A phenylalanine on a loop, with a leucine right beside it, was the most distinctive residue of our site. The target was a thioredoxin-dependent peroxiredoxin from Gammaproteobacteria, and the binder a 79-residue helical miniprotein. Every structure and every effect on binding here was computed, and none was tested experimentally.

The target sequence: MLCKLLFLTSTFIVSTSTFASDLEVGDMAPHFKLQATDGHHYDLDDYKGLHNVVLAFYPMANTRGCTMECRSLVQKGHMIKKYNAIYMMASVDDLEDNMKFAKKEKANFPMLSDPTKKTVKNYKVLNFLGLASRVTFYIGKDGRILHIDDDVNAETAAEDIARNLELLKIEPAQGF

The starting binder: QPPVDQADIDEFFELMDDILEAIDDDDDDDEELRRKLRRKAPEFFAAMKERYGDRYAALLAAYLASDSPYKAAFRRFQQ

This is the structural model for those sequences.
Amino acid sequence: MLCKLLFLTSTFIVSTSTFASDLEVGDMAPHFKLQATDGHHYDLDDYKGLHNVVLAFYPMANTRGCTMECRSLVQKGHMIKKYNAIYMMASVDDLEDNMKFAKKEKANFPMLSDPTKKTVKNYKVLNFLGLASRVTFYIGKDGRILHIDDDVNAETAAEDIARNLELLKIEPAQGF
Amino acid sequence: QPPVDQADIDEFFELMDDILEAIDDDDDDDEELRRKLRRKAPEFFAAMKERYGDRYAALLAAYLASDSPYKAAFRRFQQ
């Protein structure tokens, strides 16, 4: 009798888990197709079955935190390239501002512009200032979220990404 | 309204430092971008006022009493 009541309440609690508005590990990553600083569009669907994706949101171009994060990826991105993962940054800055930022910092990876904020809203990282929160998503080849890092250290971003890819057991990049 | 807690302090201070660093950056490589950010700053501060409501004055006072290197920048761009 007690076990039947606990089972019914457990079922009801499981039902309410679909109520969460936040993204969780195992959810399908929201789709995006955004212009980037290299002049190309980046479409998440292009990586399905082929590559894991690391999407690092940042609040605003040319801030100290965003500059430190970008510099970490420029200087130490070779640590990430050992894994079958494509890494990119994204913000709500328009493309012109992100292109100036990428040029200044000599970025060798794409920085995506979401000026409509559609992607930032879908990823649940839009803050009350109308900017992206500093959150990094790890997206598997099946398109599902593998990990969400909401405590990003900008200075060690590349090292931390590489460590997370190792912990997630992401396969080596082709030729490694 | 709930009293000011440490989570409010941490969030407020991080946002203040980020905003003030962006508009007080004296890197003259991109003065146009710095001016754009200075024009946006009143909107960011207005949004902070709305978010924190009655707590805003206490949070700002705590910030101005802190060791933040950007306090002077706040006074400069506020007035």
């Amino acid at each position: 009798m007690l076990c039947k009541l606990l089972f019914l309440t457990s079922t009801f609690i499981v039902s309410t888990s679909t109520f969460a508005s936040d993204l969780e590990v195992g959810d399908m990553a929201p789709h995006f197709k955004l212009q980037a600083t290299d002049g190309h569009h980046y479409d998440l669907d292009d990586y399905k079955g082929l590559h894991n994706v690391v999407l690092a949101f940042y609040p605003m171009a040319n801030t100290r935190g965003c500059t430190m994060e970008c510099r970490s990826l420029v200087q130490k991105g070779h640590m990430i390239k050992k894994y079958n993962a494509i890494y990119m940054m994204a913000s709500v800055d328009d493309l012109e501002d992100n292109m100036k930022f990428a040029k200044k910092e000599k970025a060798n990876f794409p920085m995506l512009s979401d000026p409509t904020k559609k992607t930032v809203k879908n990823y649940k990282v839009l803050n009350f200032l109308g900017l992206a929160s500093r959150v990094t998503f790890y997206i598997g080849k099946d398109g599902r979220i593998l990990h969400i890092d909401d405590d990003v250290n900008a200075e060690t971003a590349a090292e931390d990404i590489a460590r997370n890819l190792e912990l997630l057991k992401i396969e080596p990049a082709q030729g490694f | 309204q709930p009293p000011v807690d440490q989570a409010d302090i941490d969030e407020f201070f991080e946002l203040m430092d980020d905003i003030l660093e962006a508009i007080d950056d004296d890197d003259d490589d991109d003065e146009e971008l710095r001016r754009k950010l200075r024009r946006k700053a009143p909107e960011f501060f207005a949004a902070m006022k709305e978010r924190y409501g009655d707590r805003y004055a206490a949070l700002l006072a705590a910030y101005l009493a802190s060791d933040s290197p950007y306090k002077a920048a706040f006074r400069r761009f506020q007035q």

Each round altered the template, meaning the best design up to that point.

## Round 1: Leu33Pro/Phe44Leu

We began on the binder's second helix, where Leu33 lay against the target's Asn62 and Asp97, and Phe44 against its Met60, Leu129 and Leu131. Versus the template, Leu33Pro/Phe44Leu was probably the weaker binder. It had no reliable pose. Proline may have disrupted the helix, though the two effects could not be separated.

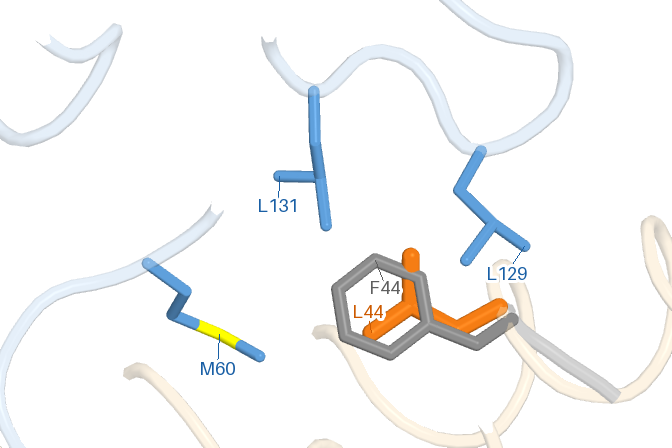
Phe44Leu beside the target's Met60, Leu129 and Leu131, with the old side chain gray, the new one orange and target residues blue. The close-ups each come from a single predicted structure, whose polar contacts are dashed; a bond that most other predictions lack is treated as absent in the text.

## Round 2: Glu11Gln/Leu15Ala

On the binder's first helix, Glu11 grazed the target's Phe128, while Leu15 rested on Phe128 and Leu129. Predicted binding after Glu11Gln/Leu15Ala was worse than the template's. No dependable pose emerged, perhaps because alanine covered too little of that hydrophobic pair, or because the acid mattered.

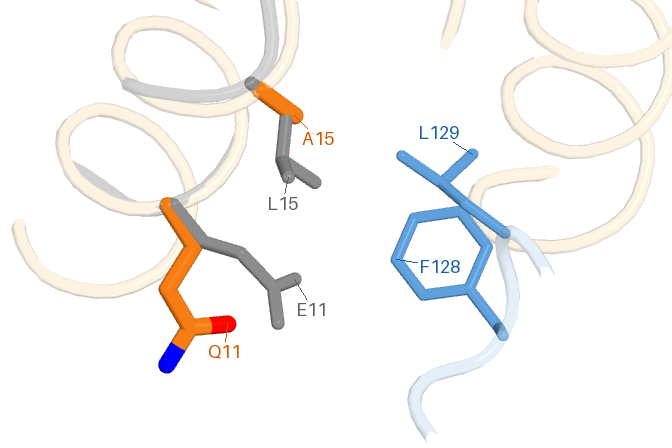
Glu11Gln/Leu15Ala laid onto the earlier pose, with the target's Phe128 and Leu129.

## Round 3: Glu11Asn/Glu21Arg

Binder Glu11 was varied again, now with Glu21, which lay against the target's Arg64 and hydrogen-bonded to its backbone. Taking on Glu11Asn/Glu21Arg brought a predicted loss of binding. The pose was uncertain. An arginine facing Arg64 could have been repelled, but Asn11 may have shared the blame.

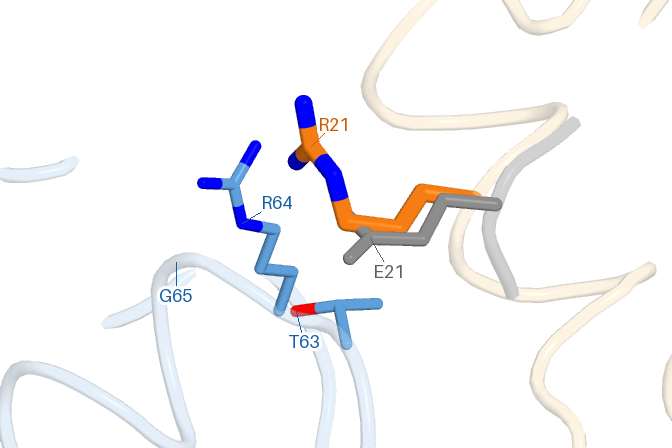
Glu21Arg laid onto the earlier pose, with the target's Thr63, Arg64 and Gly65.

## Round 4: Glu21Ile

Next, the binder's Glu21, still against target Arg64, changed alone. The Glu21Ile variant was probably about as good a binder as the template, which stayed. Isoleucine leaned on Arg64 without the hydrogen bond, and binder Asp28 gained a salt bridge to target Lys104. The hydrogen bond was apparently dispensable.

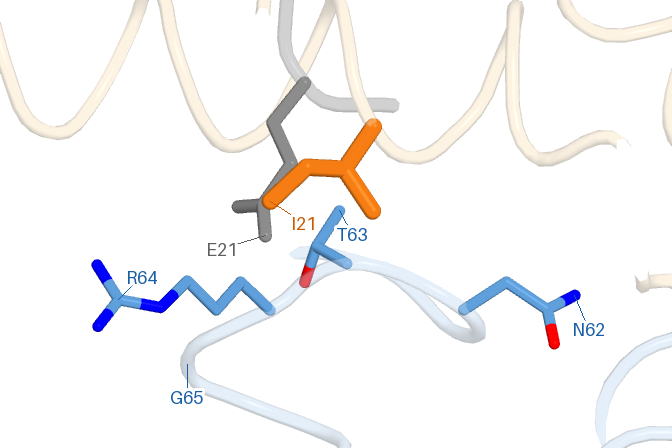
Glu21Ile with the target's Asn62, Thr63, Arg64 and Gly65.

## Round 5: Glu21Ala/Tyr63His

This round paired that same Arg64 partner with the binder's Tyr63, a third-helix residue with no lasting target contact. Modeled binding after Glu21Ala/Tyr63His was better, and it became the template. Neither new residue held a contact, but the pose shifted: binder Phe12 met target Leu129, Asp18 met Arg64, and Leu15 left Phe128. That reseating may explain the gain, though neither substitution could be credited alone.

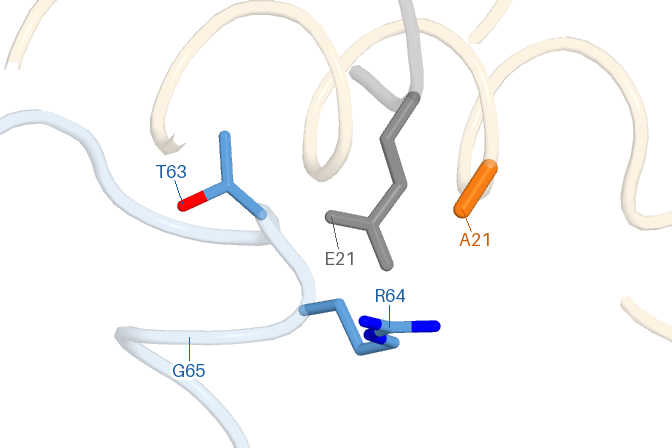
Glu21Ala with the target's Thr63, Arg64 and Gly65.

## Round 6: Asp8Glu

Early in the binder's first helix, Asp8 rested on the target's Phe128. Adopting Asp8Glu gave a computed improvement in binding, and it was carried forward. Glutamate kept the contact, and binder Ala47 now reached the ring too. The extra methylene plausibly improved the fit while preserving the charge.

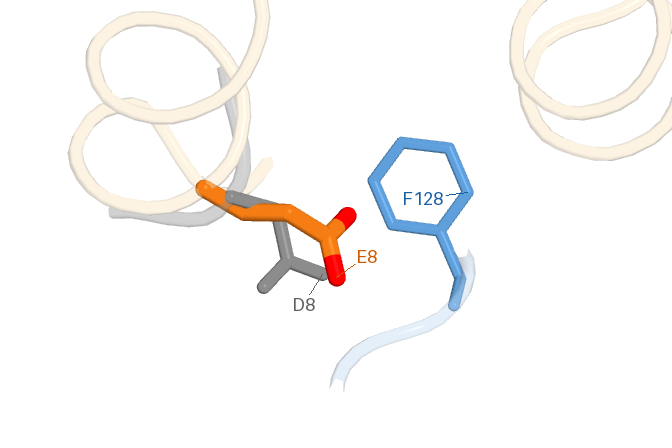
Asp8Glu with the target's Phe128.

## Round 7: Leu15Ile/Met48Phe

Binder Leu15 now only brushed the target's Pro59, Thr63, Leu129 and Leu131, while Met48, on the second helix, lay on Phe128. Leu15Ile/Met48Phe was probably a stronger binder than the template, and replaced it. Ile15 settled onto Pro59 and Leu129, and Phe48 onto Phe128. Binder Glu11 and Ala21 gained contacts with Asn127 and Arg64 respectively, while Asp18 left Thr63. Snugger hydrophobic packing at either substituted position may have been responsible.

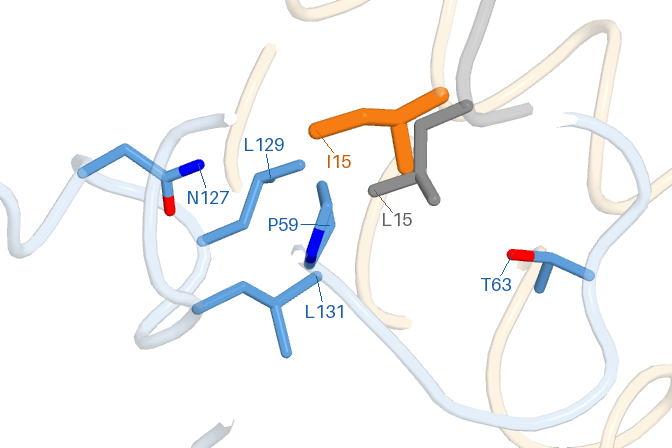
Leu15Ile with the target's Pro59, Thr63, Asn127, Leu129 and Leu131.

## Round 8: Glu11Gln/Leu37Tyr

By now, binder Glu11 touched the target's Asn127 and hydrogen-bonded to Ser133, while Leu37, on the second helix, skimmed Met60 and Thr63. Expected binding after Glu11Gln/Leu37Tyr was worse than the template's. Gln11 bonded to Asn127 instead, and Tyr37 lay on Met60 and bonded to the Ala61 backbone. However, binder Ile15 lost Pro59 and Leu129, and Glu32 approached the like-charged target Glu96. Those costs seemed to outweigh the new hydrogen bonds.

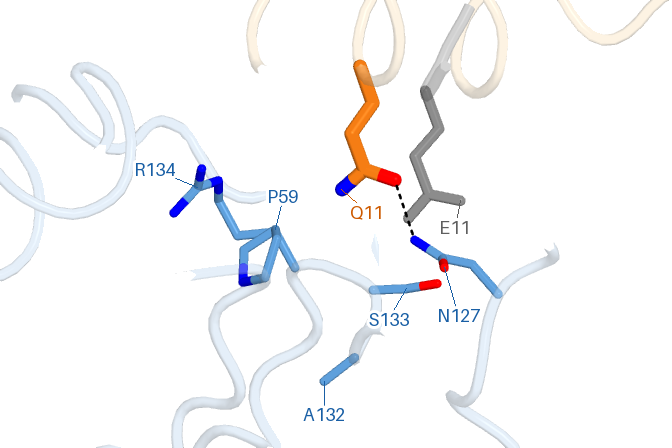
Glu11Gln with the target's Pro59, Asn127, Ser133 and Arg134.

## Round 9: Ala22Val/Phe44Asn

Binder Ala22, on the first helix, just reached the target's Asn62, and Phe44 covered Met60, Leu129 and Leu131. Taking on Ala22Val/Phe44Asn left predicted binding about unchanged, so the template stayed. Val22 met Thr63, Asn44 retained only Leu129, and the Asp28 bridge to target Lys104 disappeared. Either a gain offset a loss, or the ring at 44 mattered less than its contacts suggested.

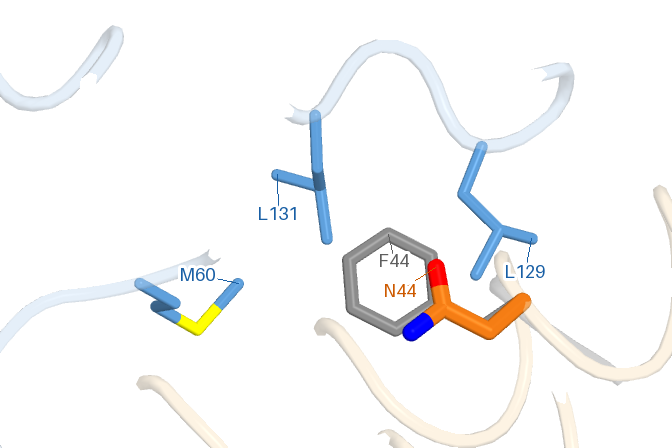
Phe44Asn with the target's Met60, Leu129 and Leu131.

## Round 10: Pro3Glu/Glu11Met

Binder Pro3 sat in a loop with no steady target contact, whereas Glu11 engaged the target's Asn127 and Ser133. Versus the template, Pro3Glu/Glu11Met was probably the weaker binder. Glu3 found no partner, and Met11 kept only Asn127. Binder Ala21 also left Arg64, and Asp28 left Lys104. Methionine's inability to replace the hydrogen bond to Ser133 was a likely cause.

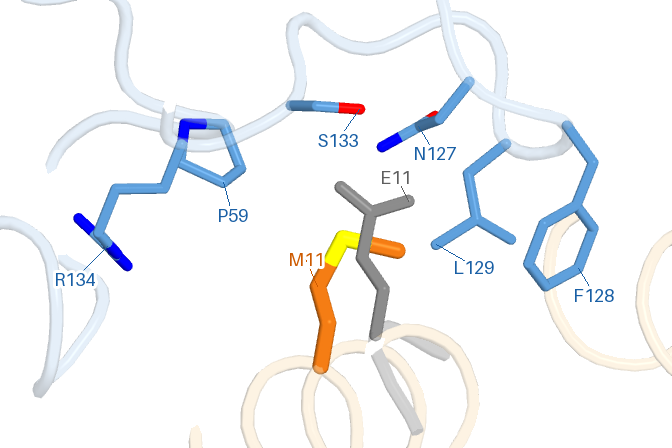
Glu11Met with the target's Asn127, Ser133 and neighboring loop residues.

## Round 11: Phe48Leu

The binder's Phe48 sat against the target's Phe128. Computed binding after Phe48Leu was far worse than the template's. No trustworthy pose remained. Since methionine had served here earlier, hydrophobicity alone seemed insufficient: leucine may have lacked the right reach or shape.

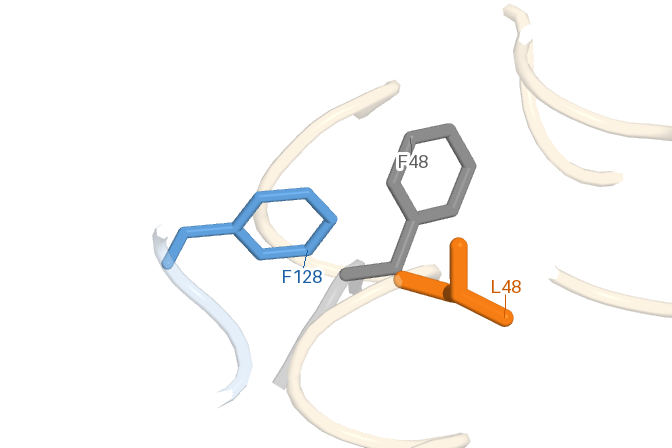
Phe48Leu with the target's Phe128.

## Round 12: Glu8Met

Binder Glu8 also bordered the target's Phe128. Adopting Glu8Met brought a large predicted loss of binding. Met8 held no contact, and the pose moved. Binder Glu11 lost Asn127 and Ser133, while Ile15 reached Phe128 and Lys36 bridged to Asp93. An acid at position 8 may have helped orient the helix, although its contacts did not show how.

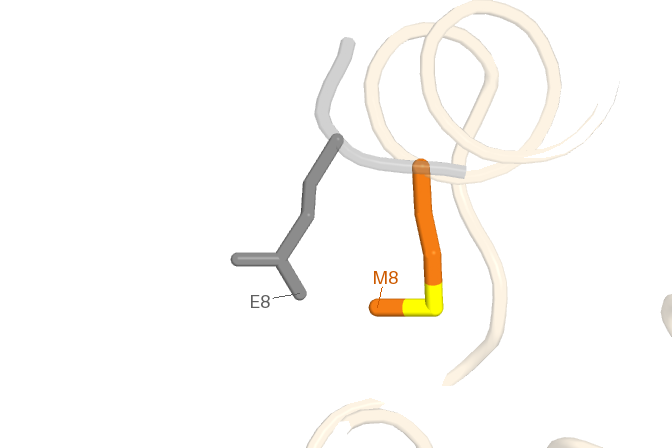
Glu8Met, with the old binder laid onto the new pose and no target residue close enough to draw.

## Round 13: Leu37Asn/Phe48Leu

Binder Leu37 lightly touched the target's Met60 and Thr63, and Phe48 lay on Phe128. Versus the template, Leu37Asn/Phe48Leu was probably a much weaker binder. In a shifted pose, Asn37 grazed Met60, Ala61 and Asn62. Leu48 still touched Phe128, but binder Glu8 lost it, and Glu11 lost its grip on Asn127 and Ser133. Given round 11, Leu48 was the likelier cause.

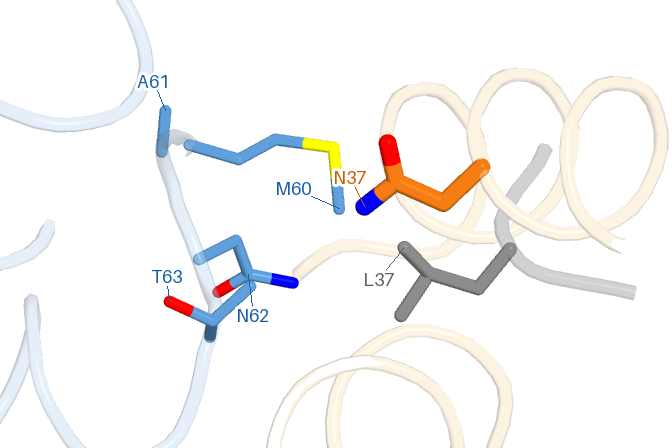
Leu37Asn with the target's Met60, Ala61, Asn62 and Thr63.

## Round 14: Ala22Val/Ala47Ile

Binder Ala22 lay at the fringe of the target's Asn62, and Ala47, on the second helix, touched Phe128. Predicted binding after Ala22Val/Ala47Ile was better, making it the template. Val22 rested on Thr63, and Ile47 spanned Phe128 and Leu129. Both larger side chains plausibly buried more surface, though neither was tested alone.

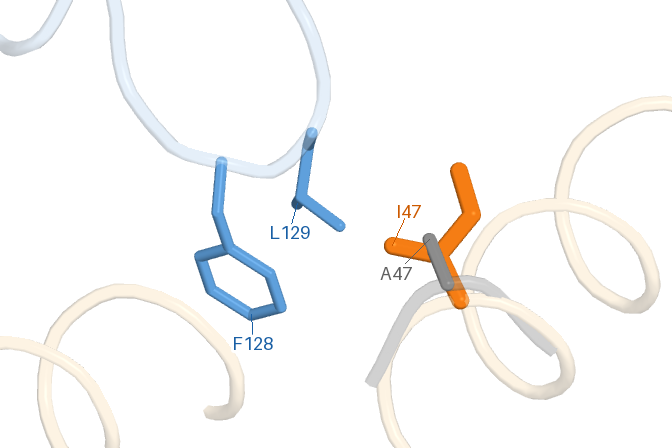
Ala47Ile with the target's Phe128 and Leu129.

## Round 15: Glu11Lys/Ile15Met

Binder Glu11 hydrogen-bonded to the target's Asn127 and Ser133, and Ile15 sat on Pro59 and Leu129. Taking on Glu11Lys/Ile15Met gave a modeled loss of binding. Lys11 had no stable partner, and Met15 kept only Pro59. Binder Asp18 also lost its backbone hydrogen bond with Arg64 and its salt bridge to Arg134. Charge reversal near Arg134 and looser packing may both have contributed.

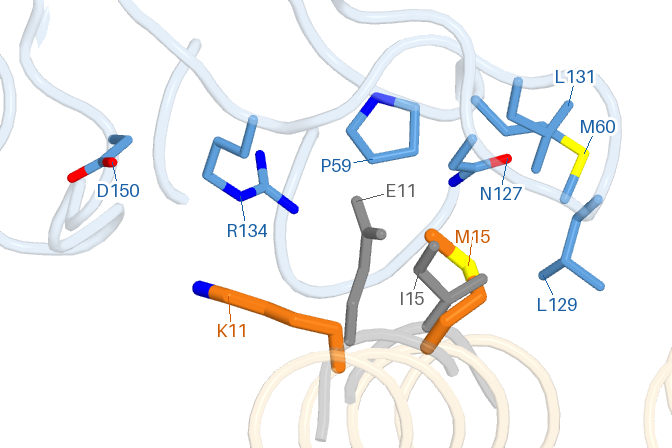
Glu11Lys/Ile15Met with the target's Pro59, Asn127, Leu129, Arg134 and their neighbors.

## What the target wanted

The best design came from round 14 and carried Asp8Glu/Leu15Ile/Glu21Ala/Ala22Val/Ala47Ile/Met48Phe/Tyr63His. Its interface was confidently modeled, and its predicted binding far exceeded the start's.

Its sequence: QPPVDQAEIDEFFEIMDDILAVIDDDDDDDEELRRKLRRKAPEFFAIFKERYGDRYAALLAAHLASDSPYKAAFRRFQQ

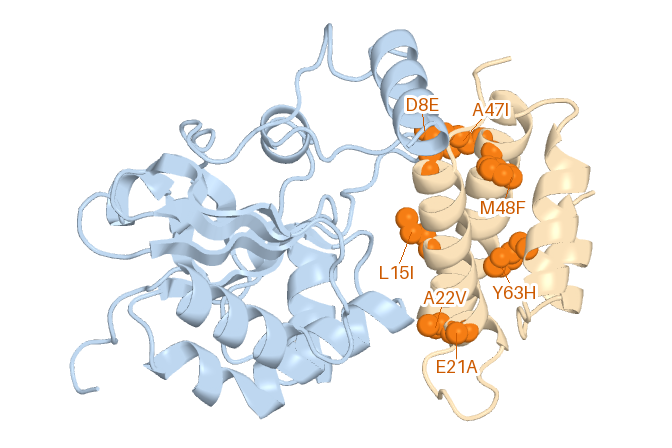
The final complex, with the target pale blue, the binder pale orange and side chains that differ from the start as orange spheres.

The predictions favored a hydrophobic cradle around the target's Phe128 and Leu129, built from binder Phe12, Phe44, Ile47 and Phe48 and edged by Glu8 and Arg51. Branched side chains suited position 15, against Pro59 and Leu129, and position 22, against Thr63.

Around that core they favored acids: binder Glu8, Glu11 bonding to the target's Asn127 and Ser133, and Asp18 bridging Arg64 and Arg134. Binder Lys36 paired with target Asp97, while position 21 needed no charge.

The clearest things to avoid were leucine at binder position 48 and methionine at 8. With less certainty, since these changes always came in pairs, the predictions also disfavored replacing Glu11, alanine or methionine at 15, arginine at 21, proline at 33, and tyrosine at 37.